# Minibinder substitutions against an Idiomarina DUF2442 protein

A leucine set among mostly polar strand residues marks the binding site on the DUF2442 domain-containing protein from Idiomarina. All structures and binding outcomes described here were computed, not measured.

Target sequence: MNTLEIDRHPVAVNVSVTEAALEVELADGRKISAPIVWFPRLEAATEEERNDWQLLGNGQGIHWPRLDEDISVLGLLST

Starting minibinder, 85 residues: SSPFEDFRRAFEEQPPEIIRAVMREAARAMREAKSDTEFINAMFDIIGNHRLGLLIDIMLRGLDAPGGLKRLAQFLMDLIREEVQ

Here is the predicted structure of the unmutated complex.
């Protein structure tokens, strides 16, 4: 898989969830922090559930299997 | 309009040879994938390989909701089933 251009579709390389925020590191060096209250399933989740995430589309999206929560990097940058 | 309606419209506007190639590759991915995650990752690769960035943007909009992975996967599988019948 090599077909997603990073300068058109920024991708996540790391994700962490704190009590206050969803924090996402991008491959181009940017960091995004969004208030956790925007994501009720993440806010209500246990630490283990919050940490169990997977990248979709080489990092264009983030999926939490045990929460069935999906968040796109493009969406985070648009809000 | 919904991201799924937008995807169908934008996809149907592509050249017929692109539609055919993407559908062939997508049908194979649907048969081989063992999970919605695996299928969706394959679809991002297929559409990206054909340089269809508008469709990538629309797929990402479709993900931004609880249950987005499952709904997007179901929509794409339904689209494939319609096109190969």

That leucine, target L56, lay against binder L63 and L69 in an interface built mainly from the binder's third, fourth and fifth helices. Each trial made substitutions in the working design, meaning the best binder so far, and was compared with it.

## Trial 1: I56N/L69Y

Binder I56, in helix 4, rested against target H9, while L69, in helix 5, touched target L56 and H63. Replacing both gave a predicted loss. N56 hydrogen-bonded to target H9 and Q60, and Y69 added packing against D70, but binder L60 and L63 each lost some packing. The substitutions may have unsettled their neighbours, though neither could be blamed alone.

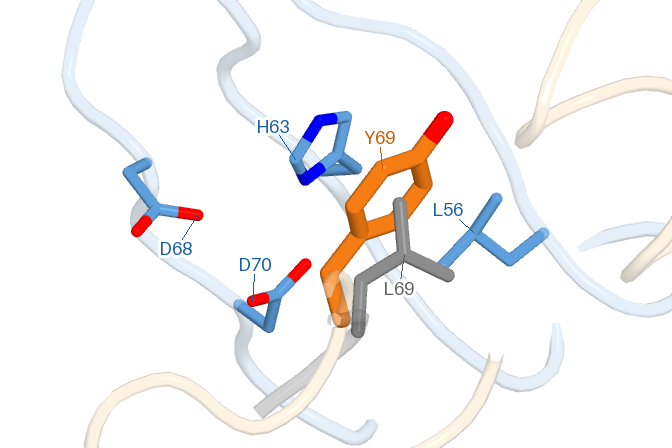
L69Y is shown by target L56, H63, D68 and D70, with the old side chain gray, the new one orange and target residues blue. Only one of the repeated predictions is pictured each time, with dashes for its possible hydrogen bonds; a bond that most other predictions lack is treated as absent in the text.

## Trial 2: G48E/D57T

Binder G48, in helix 3, had no lasting target contact, and D57, in helix 4, hydrogen-bonded to target H9. The variant was expected to be a stronger binder and became the working design. E48 formed a hydrogen bond to target Q60, while T57 kept the H9 bond and also leaned on target L74. Either glutamate's reach or threonine's methyl group could have supplied the benefit.

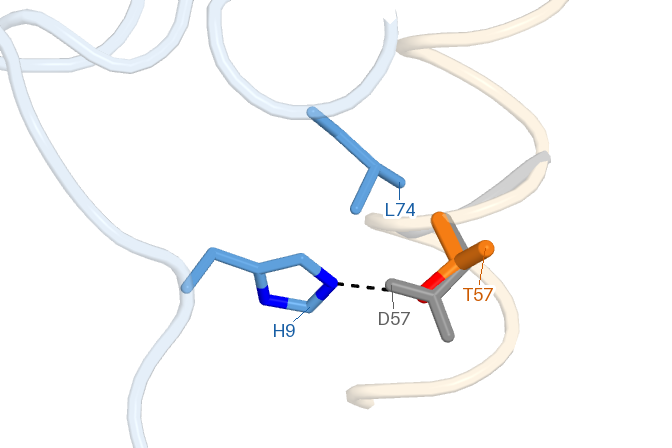
D57T is shown with target H9 and L74.

## Trial 3: T37W/F44Q

In helix 3, binder T37 hydrogen-bonded to target Q54, and F44 lay over target G57. A large predicted loss followed. The binder could no longer be placed reliably on the target, so no contacts were available to explain it. Tryptophan's bulk and the removal of the phenyl ring were both plausible causes.

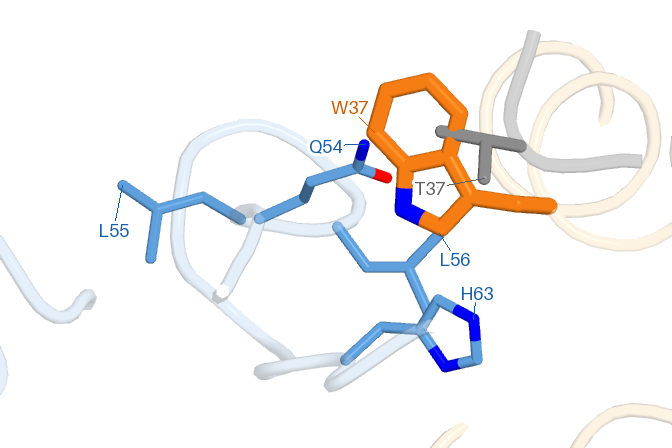
T37W is shown with target Q54, L55, L56 and H63.

## Trial 4: T37V

Binder T37, the partner of target Q54, was changed alone to valine. This brought a predicted gain and was carried forward. V37 gave up the Q54 hydrogen bond and settled against target L56. Valine has a methyl in place of threonine's hydroxyl, so it probably offered the leucine a nonpolar partner with little change in size.

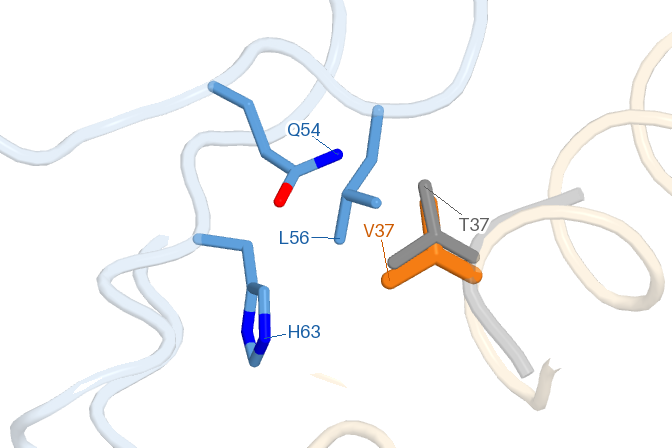
T37V is shown beside target Q54, L56 and H63.

## Trial 5: I56H

Histidine replaced binder I56, which sat against the target's loop residue H9. The result was expected to be a much weaker binder. H56 still touched H9 and hydrogen-bonded to target Q60, but binder T57 came away from target L74. Together with I56N, this suggested that a polar link to Q60 was a poor exchange for aliphatic packing.

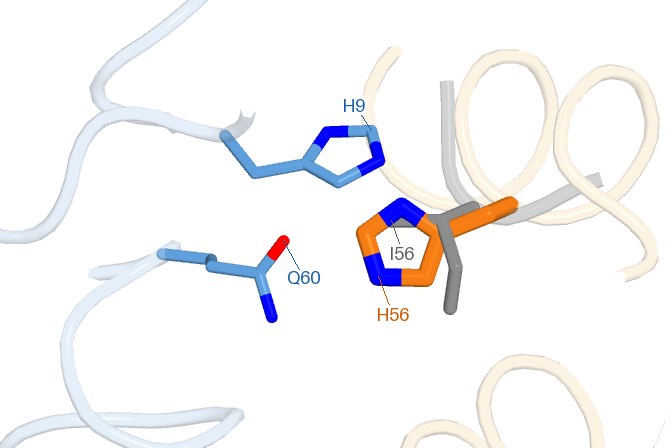
I56H is shown with target H9 and Q60.

## Trial 6: F44H/L63F

Binder F44 covered target G57, and L63, in helix 4, touched target L56 and D70. The pair of substitutions produced a large predicted loss. H44 added a hydrogen bond to target Q60, and F63 spread onto G61, I71 and S72. The broader contacts did not explain the result, although crowding by F63 or partial burial of the polar H44 might have.

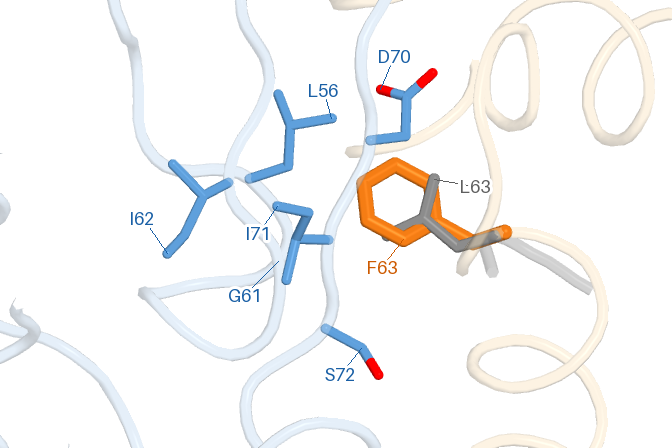
L63F is shown among target L56, G61, D70, I71 and S72.

## Trial 7: L69N

Binder L69 packed against target L56 and H63, with its backbone hydrogen-bonded to target D70. With asparagine there, the design was expected to be a weaker binder. N69 kept the backbone bond and made side-chain hydrogen bonds to H63 and D70, but left L56. The polar contacts apparently did not repay the lost hydrophobic packing.

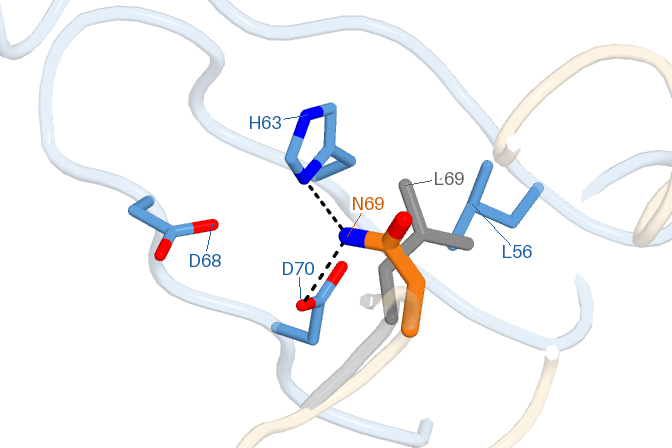
L69N is shown with target L56, H63, D68 and D70.

## Trial 8: F44Y/L60T

Binder F44 rested on target G57, while L60, in helix 4, spanned target Q60, S72 and L74. The outcome was a predicted loss. Y44 additionally reached Q60, whereas T60 retained only Q60, and binder E48, I56 and T57 lost interactions with Q60 or H9. Threonine may have been too short, or tyrosine may have intruded near Q60.

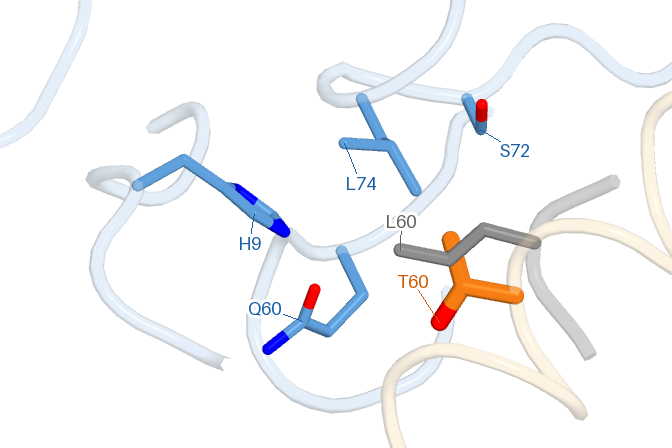
L60T is shown with target H9, Q60, S72 and L74.

## Trial 9: R51K/L60E

The binder's loop residue R51 had no persistent partner, and L60 lay across target Q60, S72 and L74. This variant was expected to be a weaker binder. K51 grazed target E5, while E60 left S72 and hydrogen-bonded to H9 and the L74 backbone. Nearby contacts shifted, with binder E48 trading Q60 for a salt bridge to target R8. Placing a charge in leucine's seat was a likely cost, though it was not tested alone.

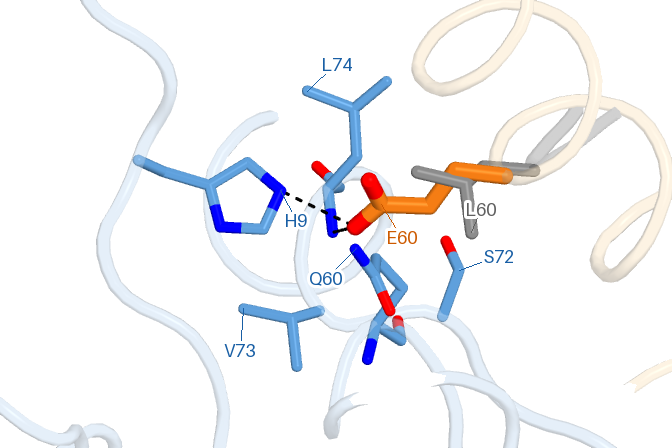
L60E is shown with target H9, Q60, S72, V73 and L74.

## Trial 10: L69V

Valine shortened binder L69, the side chain against target L56 and H63. The predicted loss was large. V69 kept those partners and added packing on target D70, while binder K70 stopped packing against target D68. These modest changes did not readily explain a result worse than asparagine's, but valine's β-branching may have suited the helix poorly.

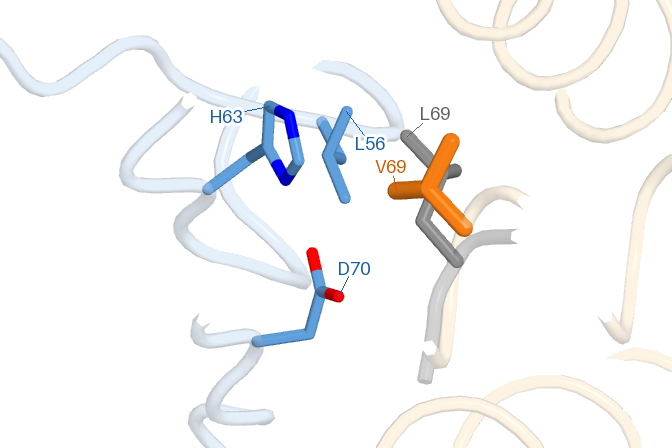
L69V is shown beside target L56, H63 and D70.

## Trial 11: E48Y/R51H

Binder E48 hydrogen-bonded to target Q60, and R51 made no regular contact. Changing both led to a predicted loss. Y48 lay against target N2 instead, and H51 found no stable partner. Losing the Q60 bond was the simplest explanation, although an effect of H51 could not be excluded.

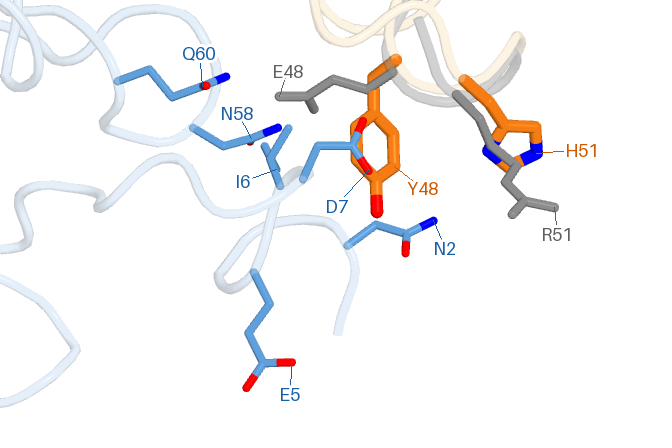
E48Y/R51H is shown with target N2, E5, I6, D7, N58 and Q60.

## Trial 12: D64N

Binder D64, in helix 4, hydrogen-bonded to the backbone and side chain of target S72. Its amide counterpart was expected to make a far weaker binder. N64 kept the backbone bond but lost the one to the hydroxyl, and new contacts appeared at binder L60, A65 and P66. A carboxylate accepts hydrogen bonds through either oxygen, which probably matched this serine better.

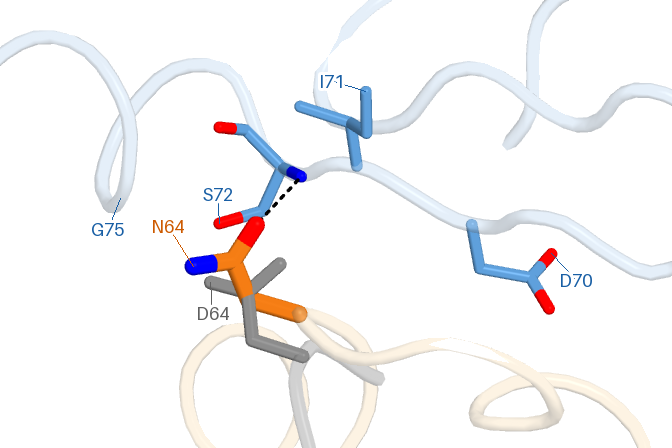
D64N is shown with target D70, I71, S72 and G75.

## Trial 13: V37I/T57D

Binder V37 touched target L56, and T57 engaged target H9 and L74. Enlarging the first and restoring aspartate at the second caused a large predicted loss. I37 extended to target H63, and D57 kept both partners, so the contacts offered no clear explanation. Extra bulk at 37 or a charge beside L74 could have been responsible.

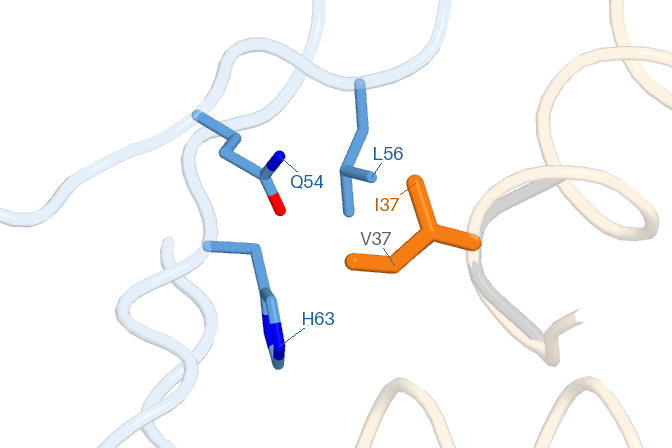
V37I is shown with target Q54, L56 and H63.

## Trial 14: K70E

Binder K70, in helix 5, lay against target D68 and formed a salt bridge with it. Reversing the charge gave a large predicted loss. E70 put its carboxylate near that of D68, most likely turning attraction into repulsion.

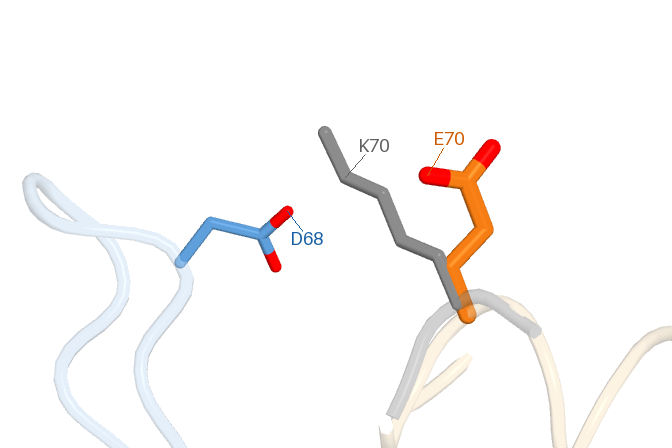
K70E is shown next to target D68.

## Trial 15: V37L

Leucine replaced binder V37, which rested on target L56. This design was expected to be a much weaker binder. L37 still touched L56, leaving the result unexplained by contacts. A tight size limit seemed likely, consistent with the paired trials that put tryptophan and isoleucine here.

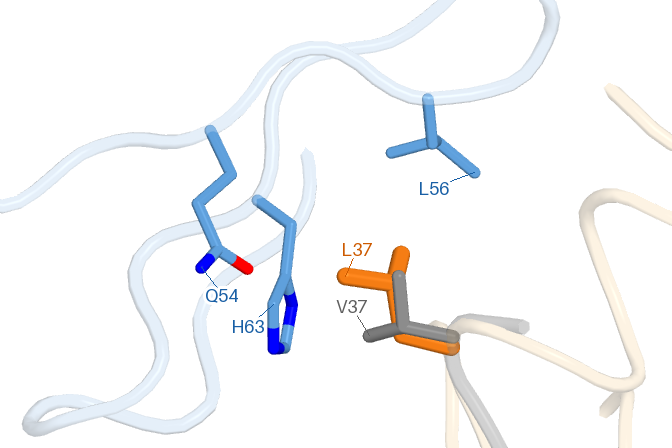
V37L is shown with target Q54, L56 and H63.

## Trial 16: L60I

Binder L60, in contact with target Q60, S72 and L74, was exchanged for its isomer. A large predicted loss resulted. I60 touched target H9 instead of S72, and binder I56, T57 and L63 all lost packing. Branching nearer the backbone may have disturbed the seating of helix 4. Every replacement tried at position 60 gave up S72.

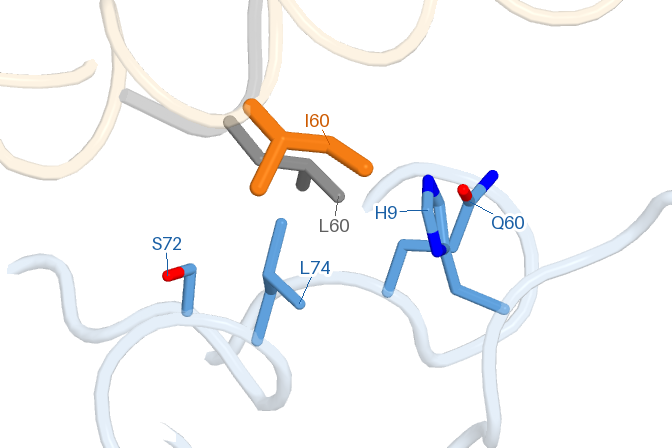
L60I is shown with target H9, Q60, S72 and L74.

## Final design: T37V/G48E/D57T

The best design came from trial 4 and was expected to be a much stronger binder than the start. Its confidently modelled interface also included a hydrogen bond from binder D45 to target N58.

Final sequence: SSPFEDFRRAFEEQPPEIIRAVMREAARAMREAKSDVEFINAMFDIIENHRLGLLITIMLRGLDAPGGLKRLAQFLMDLIREEVQ

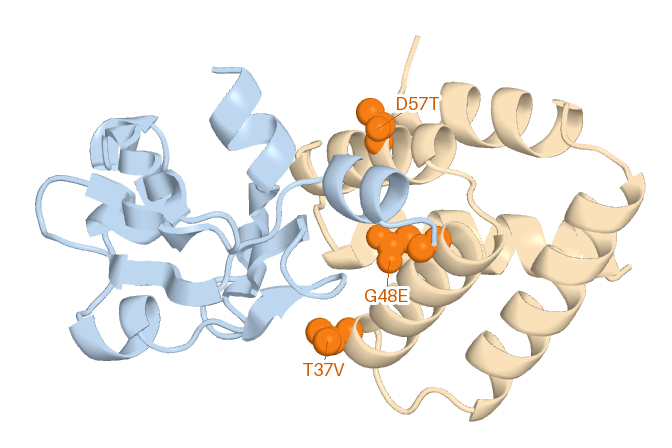
The whole final complex is shown with the target pale blue, the binder pale orange and the side chains changed by T37V/G48E/D57T as orange spheres.

## What the target wants from a binder

The predictions favored closely fitted nonpolar side chains: binder V37, L63 and L69 around target L56, I56 against H9, and L60 across Q60, S72 and L74. Binder F44 over target G57 also stayed, although, like L63, it was only changed in paired substitutions.

Among polar residues, they favored an aspartate at binder position 64 for target S72 and a lysine at 70 for target D68. Binder E48 and T57 were favored as a pair, reaching target Q60, H9 and L74.

They argued against side chains larger than valine at 37, β-branching at 60 or 69, polar replacements at 56, 60 or 69, an amide at 64 and a negative charge at 70. Several predicted losses came with added contacts, so shape and chemical match were better guides than how much of the target a side chain touched.